# Reading a Nanobody Interface on a Myxococcus PEGA Domain

A glutamate sits in a loop just beyond a pair of strand tyrosines, placing a negative charge beside an aromatic surface. This site belongs to our target, a PEGA domain-containing protein from Myxococcus.

Target sequence: MARAREMMAGAQSTSGDVALRCDPDDAEVYLDGVLQGLCSDYSGSPRGLTLGTGLHQIEVKKRGYWPYTTYYEPSGARARLTIQLRSSESVPGGSTP

Starting nanobody: QVQLVESGGGLVQAGGSLRLSCAASGFTSSNTVFAWYRQAPGKEREWVAAISGRTGRTRYADSVKGRFTISRDNAKNTVYLQMNSLKPEDTAVYYCNVQDFSEGGDVGNYWGQGTQVTVSA

Backbone model:
């Protein structure tokens, strides 16, 4: 039977979810380039964004704001990402010091 | 306190190579994702490459695939970006970033101060 092999293989192949806290919360969420819905749909109350195994690209976009891109690899526990989009009317590229 | 220090930037002719280093200190977590971002003058900062601190899996922006390689030396707590076949459009300040995915908590998000890469035609 493959149970012991599955346990060993599963040590690196983990799925999970991520709760998204965005401002604005009606920004669109893309997972690996595929539209998923709005940030508010994945707030973790009740559900987060479900991810398969591996290193995933998460993009959050709204018209009038610079796109936000980040990466996440699930480890089995829920993570919380807090995302504040910057207005595209502000100084270009000024998201961190 | 986490600190990230980039180095290895400079002036290089198109077609040349540079290797960037990101030395990290103050880390307490093993479940991390390291990334390089870049910001050209007058443009928004863009993602370049990422590597999982837990598994070593990598991802690349389409504009750099086949030319750039991200790697890490976990024992030295250092992430590298090997940049080959450089083009003038690669000119930017390159920033090291780490996200720390502590179990059940908010993601820690840390940035370095950047290193300048200039590619002349």
């Amino acid at each position: 039977m493959a149970r012991a092999r599955e346990m060993m293989a599963g040590a690196q192949s983990t799925s999970g979810d991520v709760a998204l806290r965005c401002d604005p919360d009606d920004a669109e969420v893309y997972l690996d380039g595929v539209l998923q819905g709005l940030c508010s749909d994945y707030s973790g109350s009740p559900r987060g964004l479900t991810l398969g195994t591996g290193l995933h690209q998460i993009e959050v976009k709204k018209r009038g704001y610079w796109p936000y891109t980040t990466y996440y690899e699930p480890s089995g526990a829920r993570a919380r990402l807090t995302i504040q989009l910057r207005s595209s009317e502000s100084v270009p590229g000024g998201s961190t010091p | 306190q986490v600190q990230l220090v980039e180095s290895g930037g400079g002036l290089v002719q198109a077609g040349g190579s540079l290797r960037l280093s990101c030395a990290a200190s103050g880390f307490t977590s093993s479940n991390t994702v390291f990334a390089w971002y870049r910001q050209a003058p007058g443009k928004e900062r863009e993602w370049v490459a990422a590597i999982s601190g837990r598994t070593g899996r990598t991802r690349y922006a389409d504009s750099v695939k086949g030319r750039f390689t991200i790697s890490r030396d976990n024992a030295k707590n250092t992430v590298y970006l090997q940049m080959n076949s450089l083009k003038p459009e690669d000119t930017a300040v390159y920033y090291c970033n780490v996200q720390d995915f502590s179990e059940g908590g908010d993601v820690g998000n840390y940035w370095g101060q950047g290193t300048q890469v200039t590619v002349s035609a």

All structures and binding effects here come from prediction, with none tested in a laboratory. Numbering runs sequentially along each chain rather than by an antibody scheme, and CDR1 to CDR3 are the nanobody's binding loops. Each mutant is built on and compared with the reference, the best design so far.

## N31→L

Could N31→L cost the binder some of its grip on the target?

Prediction: No, the grip stays about the same. This CDR1 position trades a hydrogen bond to the target's S75 for packing against it, apparently an even exchange. The reference keeps N31.

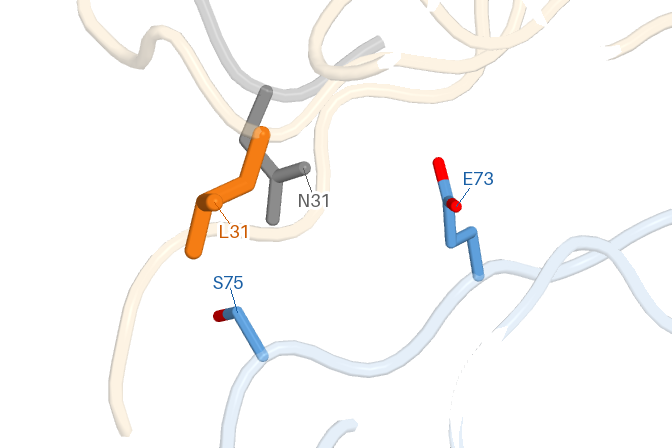
N31→L near target E73 and S75, with the old side chain gray, the new one orange and target residues blue. Throughout, dashed lines are the polar contacts of just the one model drawn; only those that persist from model to model count as bonds in the text.

## T32→I

In which direction does T32→I push binding?

Prediction: Essentially nowhere. Neither side chain at this CDR1 position holds a steady target contact, although the binder's R54 gains packing against target E73. The mutation is set aside.

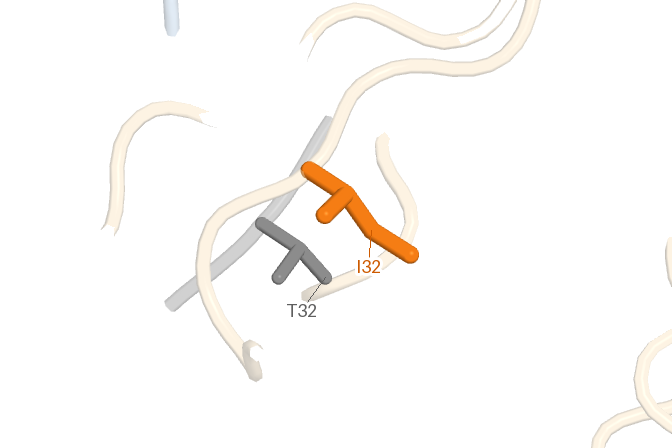
T32→I, with no target residue close enough to draw.

## E103→W

Should the E103→W mutant be considered a downgrade from the reference?

Prediction: No, it is a lateral move. In CDR3, glutamate rests against target A77, whereas tryptophan finds no lasting partner. That contact seems dispensable, and the reference stands.

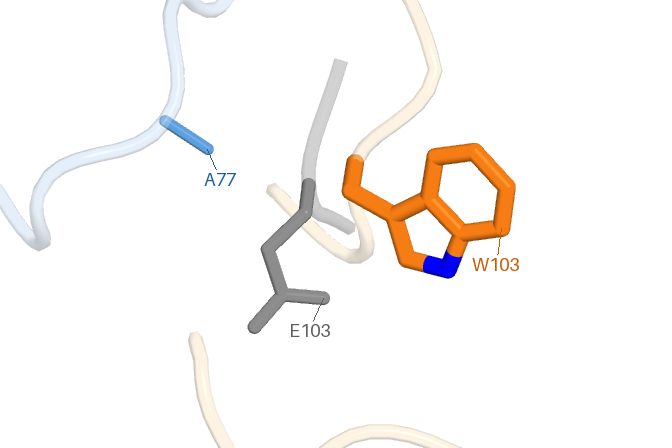
E103→W beside target A77.

## R59→S

Could R59→S weaken the binder's hold?

Prediction: Yes, the hold loosens. This CDR2 arginine forms a salt bridge with target D32, hydrogen-bonds to the L55 backbone and packs against L55 and Y71. Serine is probably too short to replace these contacts, and the mutant has no reliable pose. R59 stays.

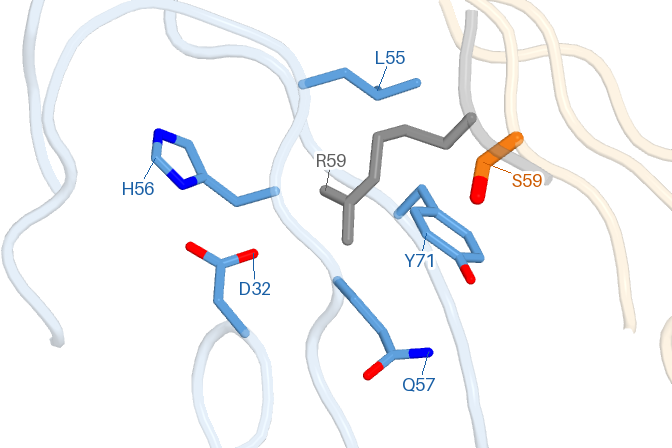
R59→S among target D32, L55 and Y71.

## R57→N

Which way does R57→N move binding?

Prediction: It stays roughly put. The CDR2 arginine lies against target G54 and forms a salt bridge with E73, while asparagine offers E73 a hydrogen bond. A neutral donor appears sufficient, but the reference is unchanged.

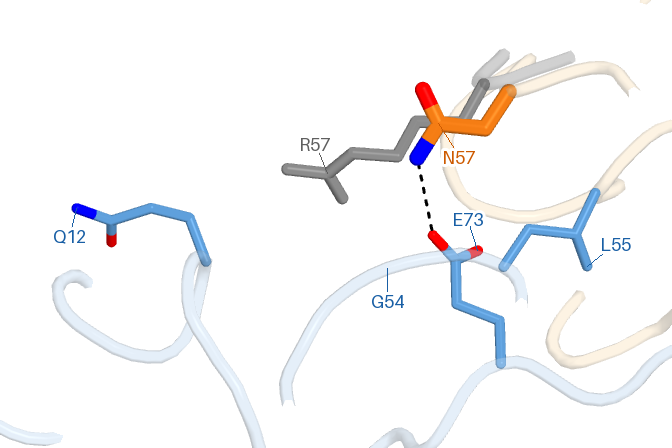
R57→N near target G54, L55 and E73.

## V107→F

Is the V107→F mutant a step down from the reference?

Prediction: No, a step sideways. In CDR3, valine pairs its backbone with that of target R80 and packs against L81. Phenylalanine keeps neither contact steadily, so the contacts leave the tie unexplained. It is not adopted.

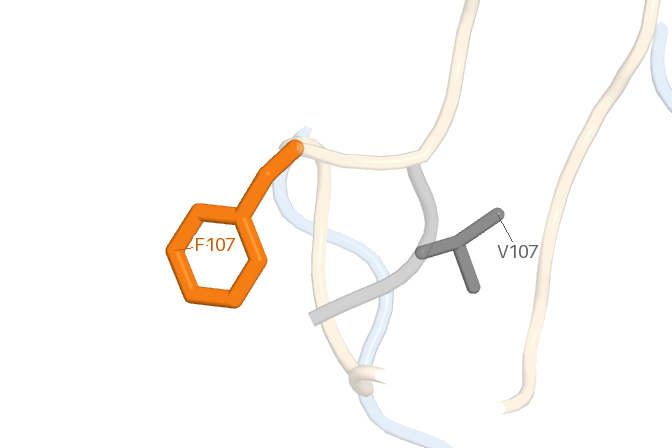
V107→F, with the old binder laid onto the new pose and no target residue near enough to draw.

## R59→L

Could R59→L cost the binder some grip?

Prediction: No, the grip is much as before. Leucine loses arginine's polar contacts but still packs against target L55 and Y71, and framework W47 gains a hydrogen bond to Y71. Since serine fares worse, nonpolar bulk probably matters more here than charge. The reference keeps R59.

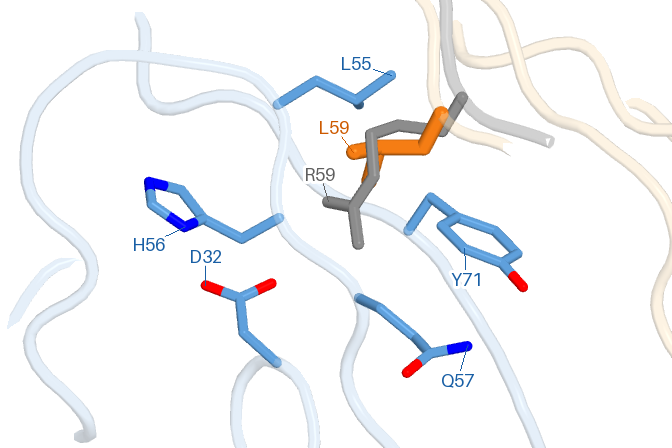
R59→L among target D32, L55 and Y71.

## T55→I

In which direction does T55→I push binding?

Prediction: Downward. The CDR2 threonine packs against target E73 and hydrogen-bonds to it. Isoleucine has no hydroxyl to offer the carboxylate, which may explain why this mutant lacks a dependable pose. It is dropped.

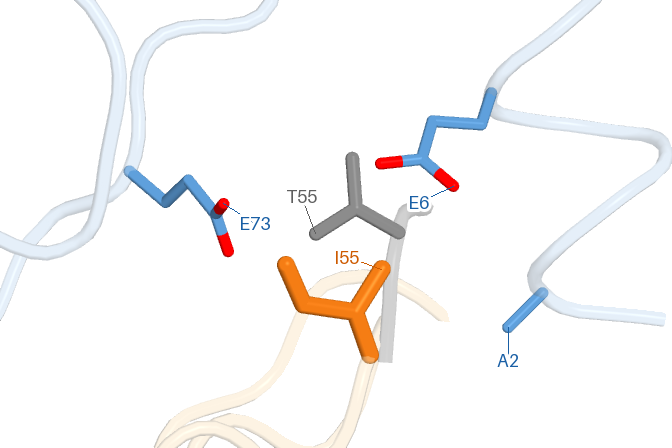
T55→I with target A2, E6 and E73.

## N31→I and F101→L

Should the mutant combining N31→I and F101→L count as a downgrade?

Prediction: No, an upgrade. Position 31 loses its hydrogen bond to target S75, and CDR3 position 101 switches its packing from target Y72 to A79.

The pose shifts. The binder's Q99 gains a hydrogen bond to the target's Y71 backbone, G105 pairs backbones with R80, and V107 reaches Y72, while framework Y37 loses its bond to the T69 backbone. Better seating of CDR3 may explain the gain, though neither mutation can be credited alone. Both enter the reference.

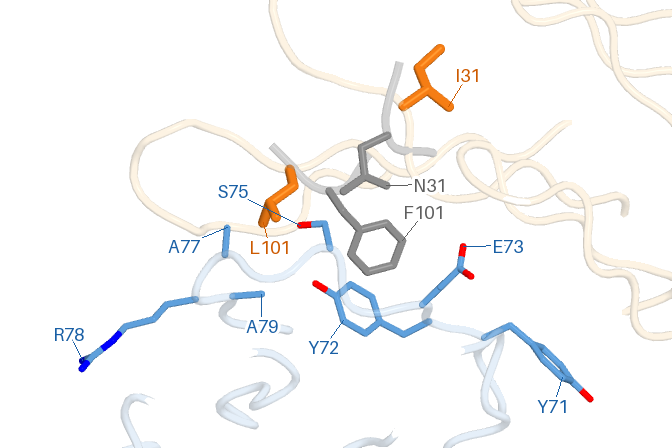
N31→I and F101→L near target Y72, S75 and A79.

## S52→L

Could S52→L loosen the binder's grip?

Prediction: Yes, severely. This CDR2 serine hydrogen-bonds to target E73. Leucine removes the donor and probably crowds the charged group, and no trustworthy pose emerges. S52 stays.

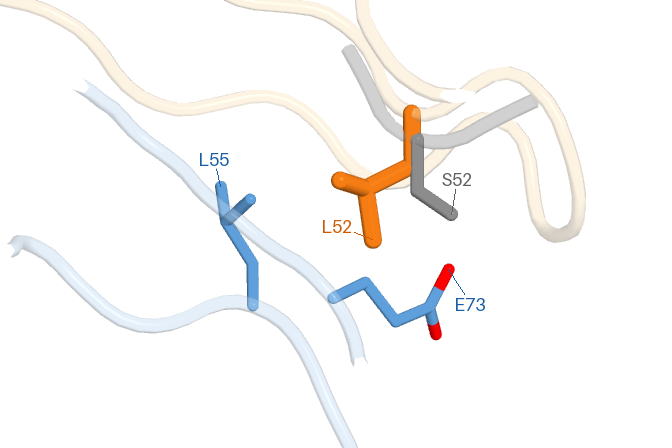
S52→L beside target L55 and E73.

## V107→I

Which way does V107→I move binding?

Prediction: Upward. Isoleucine preserves valine's backbone pairing with target R80 and its packing against Y72, R80 and L81, then adds A79. One extra carbon seems to fill this patch better, where the larger phenylalanine found no steady contact in the earlier design. I107 joins the reference.

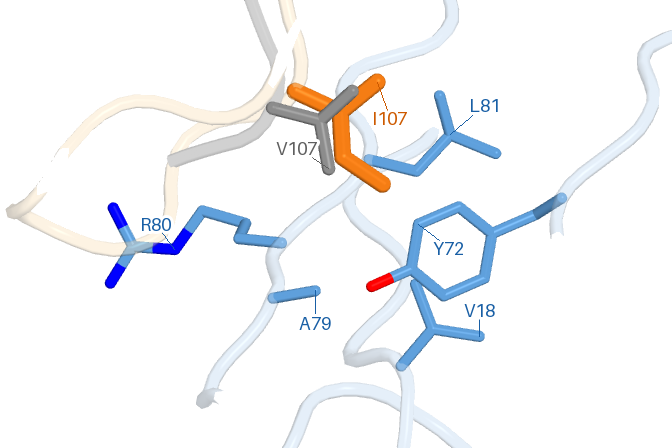
V107→I among target V18, Y72, A79, R80 and L81.

## R57→E

Does the R57→E mutant rank below the reference?

Prediction: Yes, it is a downgrade. Glutamate packs against target L55 and bonds to its backbone, but replaces the salt bridge to E73 with a nearby like charge. The binder's T55 also stops packing against E73. Since neutral asparagine is tolerated, repulsion is the likely cause. R57 stays.

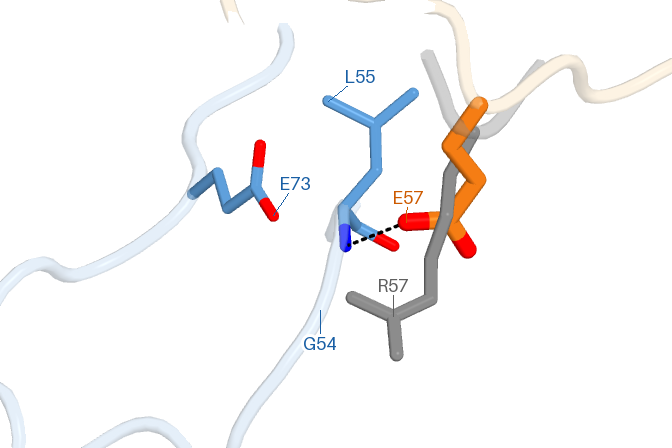
R57→E near target G54, L55 and E73.

## L101→Y and D106→S

Could L101→Y with D106→S cost the binder some of its hold?

Prediction: Yes, a great deal. In the reference's CDR3, L101 packs against target A79 and D106 forms a salt bridge with R80. The mutant has no reliable pose, possibly through added bulk, lost charge or both. Neither mutation is kept.

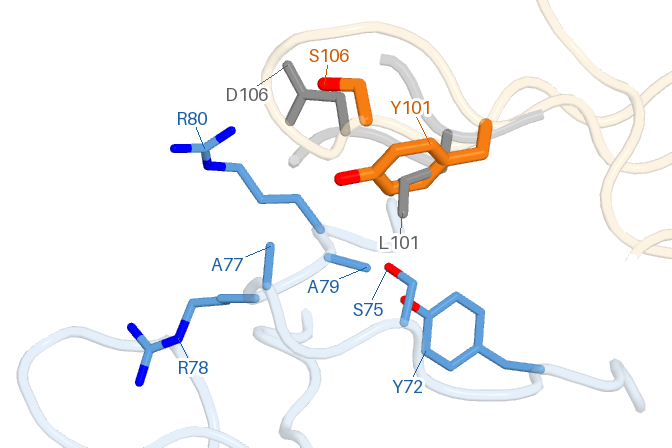
L101→Y and D106→S near target Y72, A79 and R80.

## D106→K and I107→L

In which direction do D106→K and I107→L push binding?

Prediction: Downward. Lysine gives up the salt bridge and only grazes target R80, which shares its charge. Leucine retains the backbone pairing and packing against target Y72, A79 and L81, but no longer packs against R80. Charge reversal is a plausible cause, though the effects cannot be separated. Both are discarded.

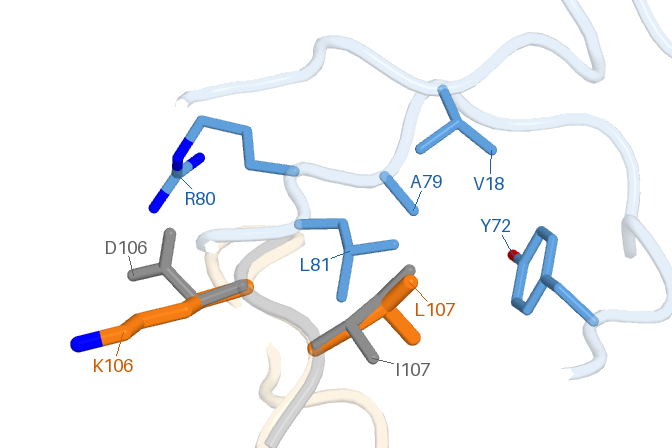
D106→K and I107→L near target Y72, A79, R80 and L81.

## G105→N and I107→R

Should the mutant with G105→N and I107→R be considered a downgrade?

Prediction: Yes, a large one. Both original CDR3 residues pair backbones with target R80, and the mutant finds no convincing pose. Asparagine may restrict the loop's shape, or arginine may suit the largely nonpolar patch beside R80 poorly. The reference stands.

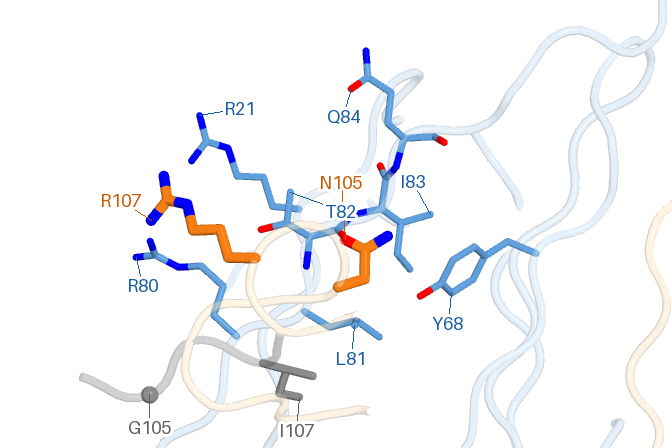
G105→N and I107→R, with the mutant laid onto the earlier pose near target Y68, R80 and L81.

## T58→L and N109→L

Could T58→L with N109→L weaken the grip?

Prediction: No, it stays about level. CDR2 position 58 loses only a glancing touch on target L55. CDR3 position 109 swaps a hydrogen bond to target Y68 for packing, and tyrosine can accommodate either. Neither mutation is carried forward.

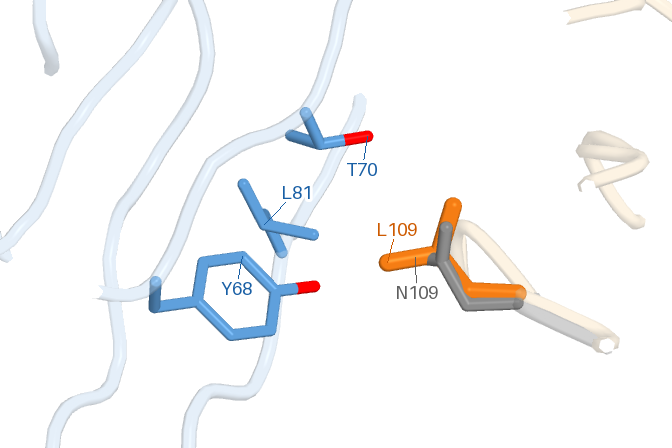
N109→L near target Y68, T70 and L81.

## Q99→V

Which way does Q99→V push binding?

Prediction: Upward. The CDR3 glutamine hydrogen-bonds to target T70 and the Y71 backbone, whereas valine merely brushes T70, Y71 and Y72. These losses do not explain the gain, but the binder's I107 now reaches target V18, so a smaller neighbor may let the loop settle. V99 joins the reference.

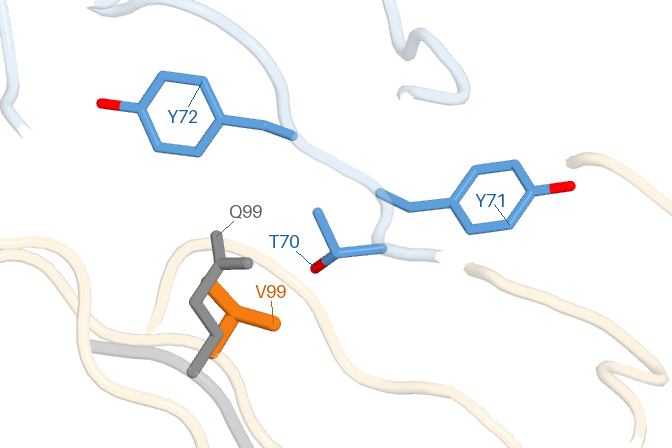
Q99→V beside target T70, Y71 and Y72.

## T32→I and T55→S

Is the mutant combining T32→I and T55→S a step down?

Prediction: No, a step up. Binder position 32 goes from skimming target Y72 to packing against Y72 and E73. S55 loses threonine's packing but keeps the hydrogen bond to E73. T32→I alone made little difference in the starting design, so the gain could reflect the intervening changes, the serine or the combination. Both are kept.

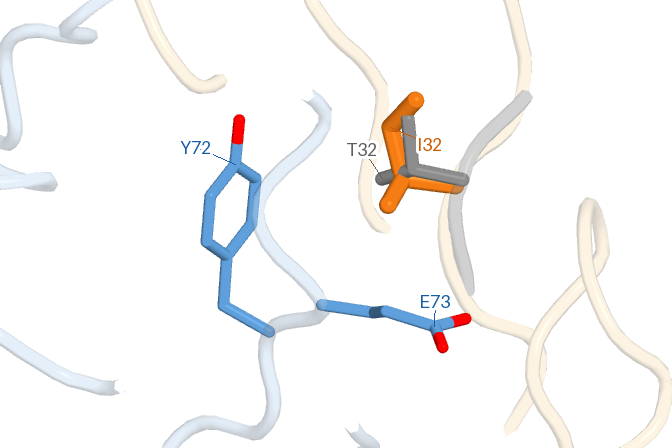
T32→I beside target Y72 and E73.

## What this target wants from a binder

The best design carries N31→I, T32→I, T55→S, Q99→V, F101→L and V107→I. It is predicted to bind far better than the start, with a confidently modelled interface.

Final sequence: QVQLVESGGGLVQAGGSLRLSCAASGFTSSIIVFAWYRQAPGKEREWVAAISGRSGRTRYADSVKGRFTISRDNAKNTVYLQMNSLKPEDTAVYYCNVVDLSEGGDIGNYWGQGTQVTVSA

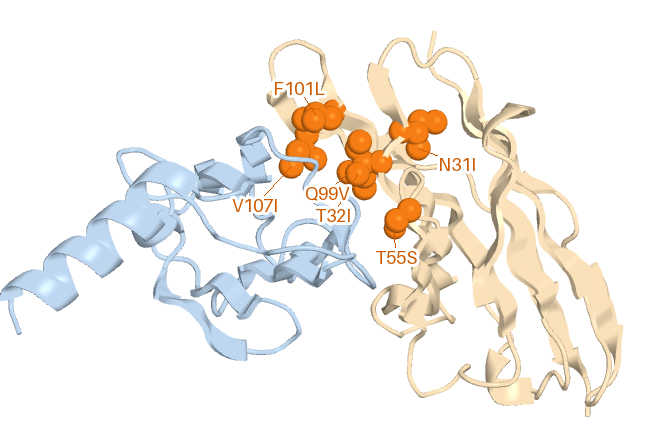
The final complex, with the target pale blue, the binder pale orange and side chains that differ from the start as orange spheres.

Around target E73, the predictions favor small hydroxyl side chains at binder positions 52 and 55, and arginine or a neutral donor at 57. They disfavor bulky nonpolar residues at 52 or 55 and negative charge at 57. Position 59 does best with enough bulk to cover target L55 and Y71, as arginine and leucine provide and serine does not.

In CDR3, the predictions favor I107 against target V18, Y72, A79, R80 and L81, with compact, nonpolar V99. Keeping G105 and D106 beside R80 and avoiding positive charge at 106 or 107 looks prudent, though this evidence comes from paired mutations, as does the support for I31, I32 and L101.

Framework contacts, including Y37 with the target's T69 backbone and W47 with Y71, complete the modelled interface but remain untested by mutation. Overall, the predictions favor hydrogen-bond donors around the target's glutamate and close-fitting nonpolar side chains along its strands.